Tuning a minibinder against a biotin carboxyl carrier protein

A glutamate sits in a loop of the biotin carboxyl carrier protein subunit of acetyl-CoA carboxylase from Oenococcus oeni, placing a negative charge beside an accessible strand edge and a patch of leucine, proline and valine. That surface is the target of an 89-residue minibinder. All structures here are computed, and every gain or loss in binding is a prediction rather than a measurement.

Target sequence: MKEERSIRILAPVAGRITDIQVKQKEKVNAGDVIGTLSVNNVKNEILSETTGIISSINVNVGDRVIATDTLFEIASDE

Starting binder: MPSPADRLRRIARERLGRNIPGLRFRTPGGRDLSAAEVEAAIADAPGSPDDILDALDRRYPRVFFFIRDEDGNAHVMNVDELRRLRRRR

In silico complex, binder last:
């Protein structure tokens, strides 16, 4: 039996967080949109890589982030 | 002899600066692309990274790279986002 681990969802590019579409402890499926990031006024969706439970939300709407900043952590079922 | 899909893994590895043992491709509708579909999409692309990425994006618009790196971190990005990462010297 493998232990579940926290998977960190990293920012794909630099930008500003414009929406967060999940709450802590919420169930998500791989590919679900969990937030949005603005890059030069273009909104980019942030997707969960895995199915699991949101274990941490590391940002707030309005935050600026750079590539590879941790945005979310997910306790993965996979 | 590397397959076309191995070339996509190498491109992503070079852009991220780390090994990426987990790489999948998913359409916006939630469908995972098979290895054969990816290989077919880029089979005739010229050898440059940008040409390979263009070929994939032309066949599967808005395809997402679902990347699990060697540290267990996840990166989900499309072709444009991958291009924006600073190239290694």
């Amino acid at each position: 039996m493998k232990e579940e681990r926290s998977i960190r969802i990293l920012a794909p590019v630099a930008g500003r967080i414009t929406d967060i579409q999940v709450k802590q402890k919420e169930k998500v499926n791989a590919g679900d949109v969990i937030g949005t990031l603005s890059v030069n006024n273009v909104k980019n969706e942030i997707l969960s890589e895995t199915t699991g439970i949101i274990s941490s939300i590391n940002v707030n709407v309005g935050d600026r982030v750079i590539a590879t900043d941790t945005l979310f952590e997910i306790a993965s079922d996979e | 002899m590397p397959s076309p899909a191995d070339r996509l893994r190498r491109i992503a590895r070079e852009r991220l600066g780390r090994n990426i043992p987990g790489l999948r491709f998913r359409t916006p509708g939630g469908r995972d692309l098979s290895a054969a579909e990816v290989e077919a999409a880029i089979a005739d692309a010229p050898g440059s990274p940008d040409d390979i990425l263009d070929a994939l994006d032309r066949r599967y618009p808005r395809v997402f790279f679902f990347i699990r790196d060697e540290d267990g971190n996840a990166h989900v990005m499309n072709v444009d986002e991958l291009r924006r990462l600073r190239r290694r010297r």

The glutamate is the target's E49, and binder residues R24, F66, R68, A74 and V76 gather around it. The binder's third strand pairs with the target backbone at R8 and L10, while its fourth helix reaches the target's P12 and V13. Each variant is made from the running best and compared with it.

What does R68K do? Binder R68, on the second strand, forms a salt bridge with target E49, rests against I7 and lies near the like charge of R5. Predicted binding is weaker, and the starting design stays. The variant cannot be placed on the target with confidence. Lysine keeps the charge, so arginine's longer reach and broad hydrogen-bonding head probably matter too.

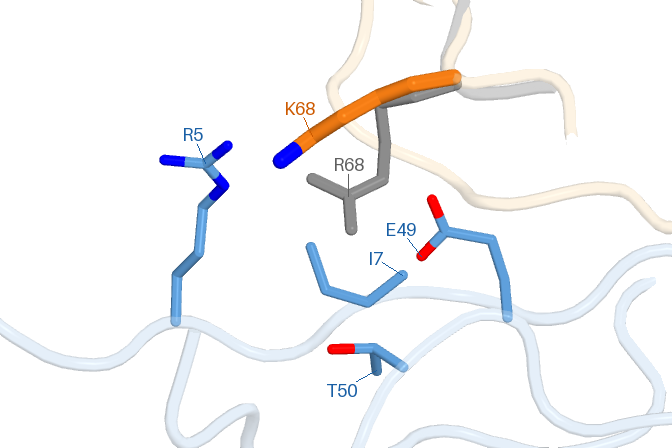
R68K laid onto the earlier design's pose, with the old side chain in gray, the new one in orange and target R5, I7, E49 and T50 in blue. In every panel, a dashed line is a polar contact in that particular model; the text counts only contacts that most of the models share.

How does I52F fare? Binder I52 belongs to the third helix and has no consistent contact with the target. The variant is inferior by the score and is dropped. No reliable bound arrangement emerges. Contacts do not explain this, though a bulky ring might disturb the binder's own packing.

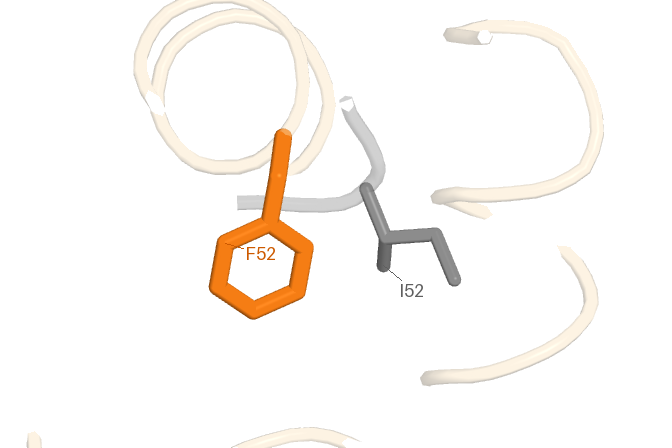
I52F, with no target residue near enough to draw.

What comes of E81Q? Binder E81, on the fourth helix, lies against target P12 and V13. Predicted binding is stronger, and this variant becomes the running best. Glutamine keeps both contacts and adds a hydrogen bond to target N44. A neutral amide can donate as well as accept hydrogen bonds, and it likely suits these nonpolar neighbours better than a charge does.

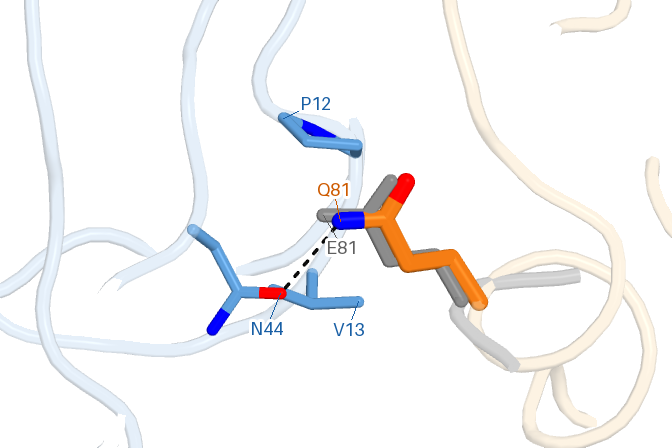
E81Q with target P12, V13 and N44.

What about R68D? In the running best, binder R68 touches target I7 and pairs with the charge of E49. This variant is far inferior by the score and is set aside. It has no dependable placement on the target. Aspartate is short and negative, so it presumably trades attraction to E49 for repulsion.

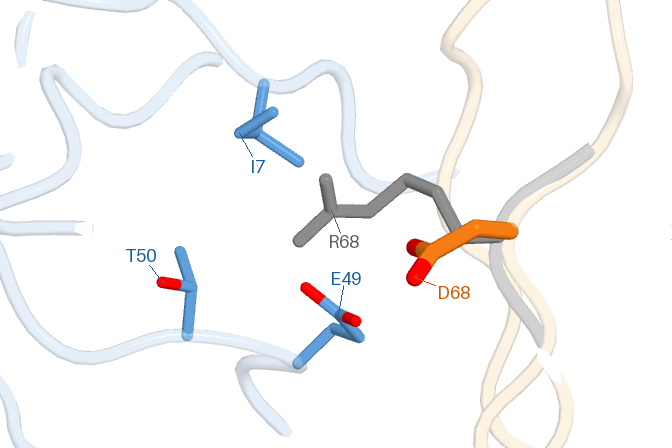
R68D laid onto the earlier design's pose, with target I7, E49 and T50.

How does the design respond to H75I? Binder H75, on the third strand, leans on target L10. Predicted binding is much stronger, and the change joins E81Q in the running best. Isoleucine contacts both L10 and P12. Nearby, binder D71 and G72 gain hydrogen bonds from their backbones to target R8, while binder N73 stops packing against it. A branched, nonpolar residue that favors strands probably both fits the patch and steadies the strand pairing.

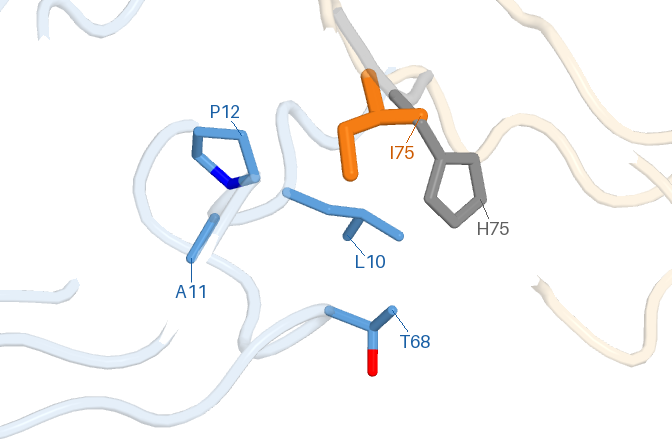
H75I with target L10, A11, P12 and T68.

What happens when R18H, R68H and V76I come together? Binder R18, in a loop, only grazes target L10 and T68. Binder R68 touches target I7, bridges to E49 and hydrogen-bonds to T50, and binder V76 sits against target L47 and E49. By the score the combination is far inferior, so none of it is kept. No convincing complex is predicted. Losing R68 is a plausible cause, given its other replacements, but the three effects cannot be separated.

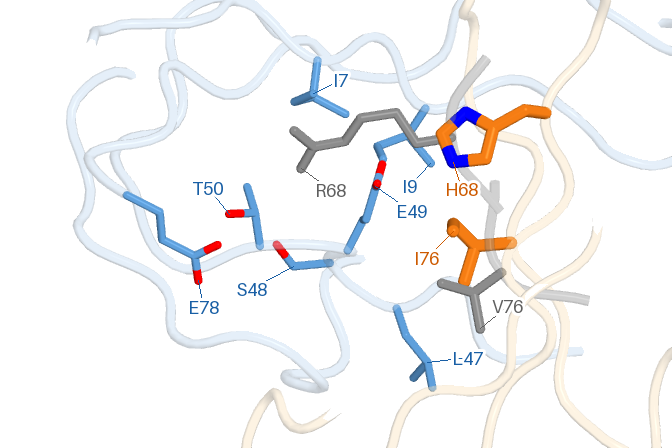
V76I and R68H with target I7, I9, L47, S48, E49, T50 and E78.

Does D80S make a difference? Binder D80 is on the fourth helix, without a lasting target contact. Predicted binding is about the same, and the running best stands. Serine does not engage the target either, which likely explains the indifference.

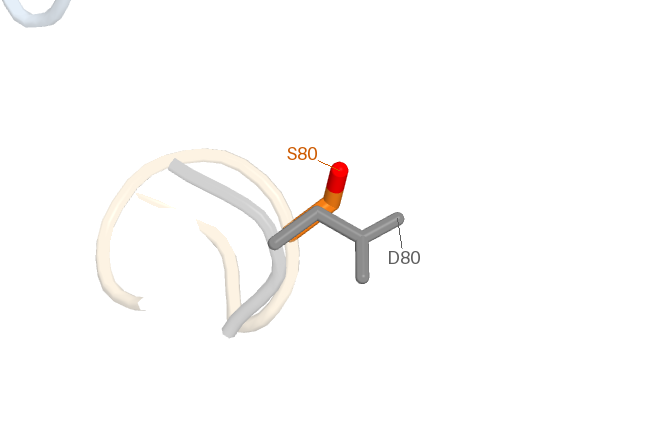
D80S, with no target residue close enough to show.

What follows from Q81V? Binder Q81 rests on target P12 and hydrogen-bonds to N44. Predicted binding weakens, so glutamine stays. Valine only brushes target V13 and N44. Binder F66 and N73 pick up packing against target L47 and R8 respectively, but binder D71 and G72 lose their bonds to R8. The short, nonpolar side chain cannot replace the amide's hydrogen bond, which probably accounts for some of the loss.

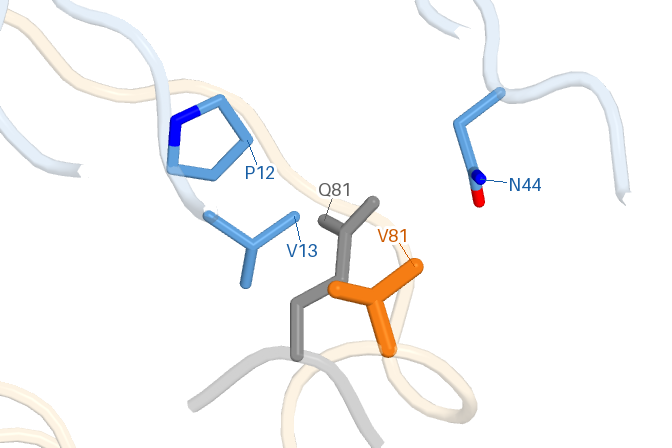
Q81V with target P12, V13 and N44.

Where does I67E lead? Binder I67, on the second strand, makes only glancing contact with target E49. The result is far inferior by the score and is discarded. The new glutamate has no regular target contact, and the binder shifts. Its R24 lets go of target E49, while its R26 leaves the backbone of target A30 and forms salt bridges with E49 and E78. Isoleucine may support the binder's own structure in a way that a charged residue cannot.

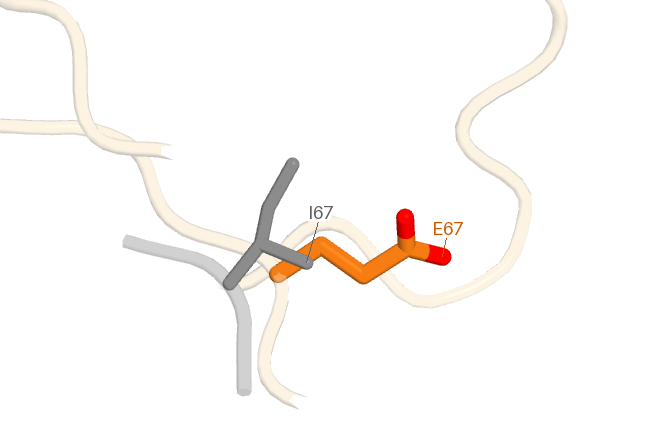
I67E, with no target residue within drawing range.

What is the effect of A74K? Binder A74 makes backbone hydrogen bonds with target R8 and L10 and nestles against E49. Predicted binding is much weaker, and alanine is retained. The binder's position on the target becomes uncertain. Although a positive charge near E49 might look attractive, there is probably no room for lysine where the strands meet so closely.

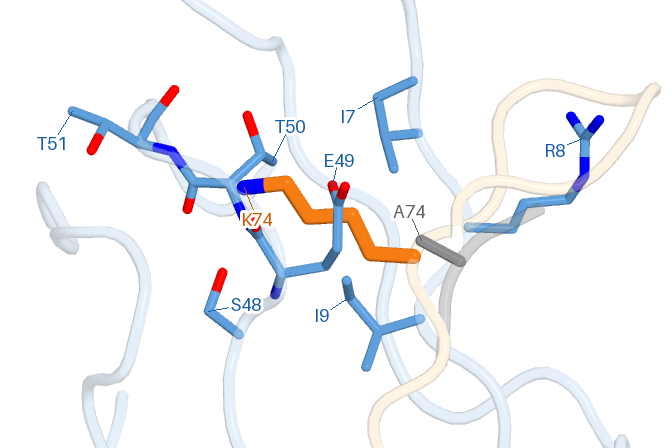
A74K laid onto the earlier design's pose, with target I7, R8, I9, S48, E49, T50 and T51.

How do I67N, V76Y and Q81Y perform as a set? Binder I67 skims target E49, binder V76 contacts target L47 and E49, and binder Q81 meets target P12 and N44. The set proves far inferior by the score and is not carried forward. It yields no trustworthy bound structure. The tyrosines may crowd the interface and the asparagine may unsettle the second strand, but no single change can be blamed.

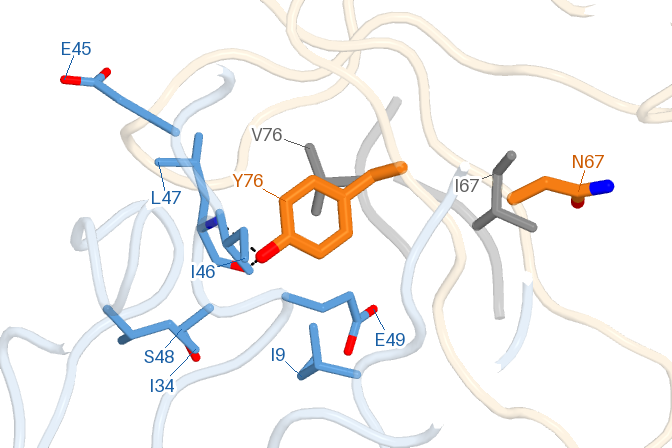
V76Y and I67N with target I9, I34, E45, I46, L47, S48 and E49.

What does L85A bring? Binder L85, on the fourth helix, just reaches target A67. Predicted binding is essentially unchanged, and the running best keeps its leucine. Alanine loses that faint contact, while binder R26 comes to rest against target A30. The position seems peripheral to the interface.

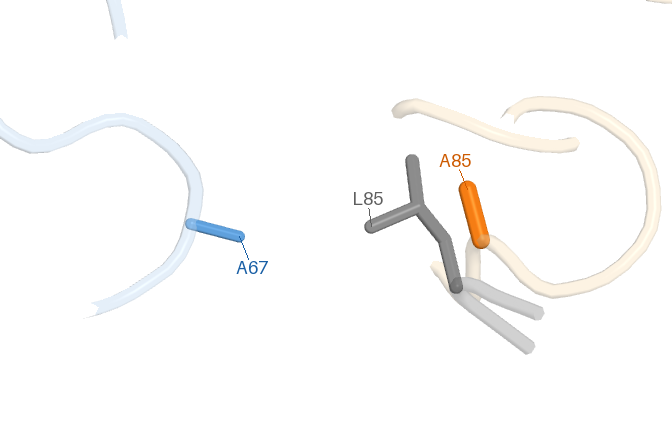
L85A with target A67.

What happens with M1S, P21V and R83K together? These binder residues lie in the opening loop, first strand and fourth helix, and none holds a contact with the target. The variant is superior by the score, and all three changes enter the running best. The new residues also lack stable target contacts, but binder R68 gains a hydrogen bond to the backbone of target E78. The benefit appears indirect and cannot be assigned to any one change.

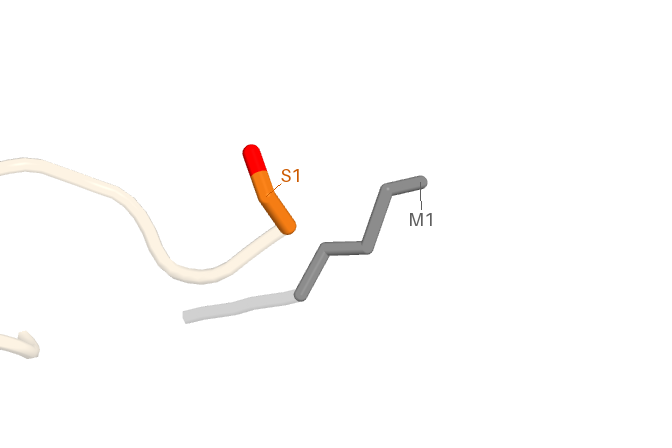
M1S, with no target residue near enough to appear.

How does I75R turn out? Binder I75 now covers target L10, A11 and P12. Predicted binding is far weaker, so isoleucine remains. The prediction settles on no clear docking arrangement. A long, charged side chain is likely a poor match for this nonpolar patch, consistent with isoleucine also outdoing the more polar histidine.

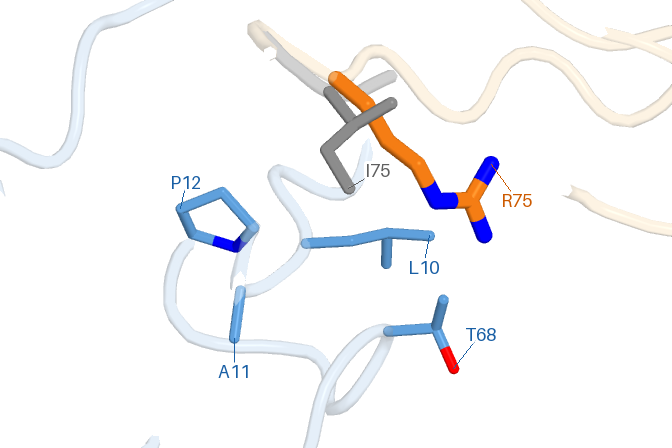
I75R laid onto the earlier design's pose, with target L10, A11, P12 and T68.

What results from R68E? Binder R68 lies against target I7 and E49, forms the salt bridge, and hydrogen-bonds to T50 and the backbone of E78. By the score this variant is far inferior, and arginine stays. The complex cannot be modelled with confidence. Like aspartate, glutamate would bring a negative charge up to E49, and its extra length seems to offer no rescue.

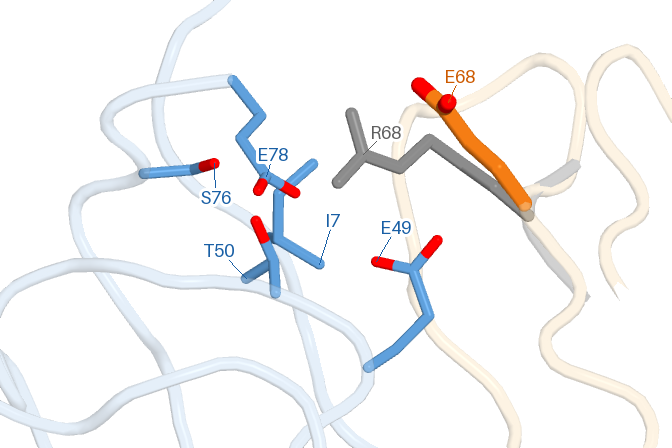
R68E laid onto the earlier design's pose, with target I7, E49, T50, S76 and E78.

What does N73Y do to the interface? Binder N73, on the third strand, hydrogen-bonds to target R8 and touches L10. Predicted binding holds roughly level, and the change is not adopted. Tyrosine lies against R8 and L10 without the hydrogen bond, and binder R24 loses its salt bridge to target E49. Added packing may roughly offset the lost polar contacts.

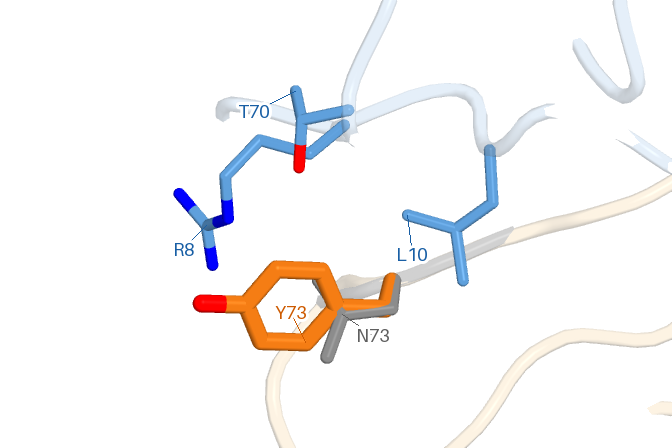
N73Y with target R8, L10 and T70.

The best design overall carries M1S, P21V, H75I, E81Q and R83K. Its predicted binding is much stronger than that of the starting design, and its interface is modelled with confidence.

Final binder: SPSPADRLRRIARERLGRNIVGLRFRTPGGRDLSAAEVEAAIADAPGSPDDILDALDRRYPRVFFFIRDEDGNAIVMNVDQLKRLRRRR

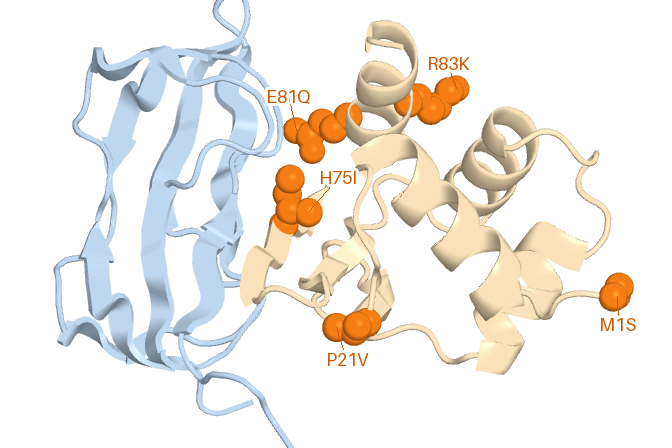
The whole final complex, with the target in pale blue, the binder in pale orange and side chains that differ from the start as orange spheres.

The predictions favor a binder that pairs a strand with the target backbone at R8 and L10 and surrounds E49. On the binder, that means arginine at 68 to meet E49, a small residue such as alanine at 74, a branched nonpolar isoleucine at 75 over target L10, A11 and P12, and glutamine at 81 to hydrogen-bond with target N44. Binder F64, F66, V76 and M77 supply further packing, and R24 and R26 add polar contacts, though none of these is tested alone. Binder positions 73, 80 and 85 each tolerate the one replacement tried.

The predictions disfavor lysine and especially acids at binder position 68, long charged side chains at 74 or 75, and valine at 81. They also argue for keeping the binder's isoleucines at 52 and 67, where a change can weaken predicted binding even though the residue has little or no contact with the target.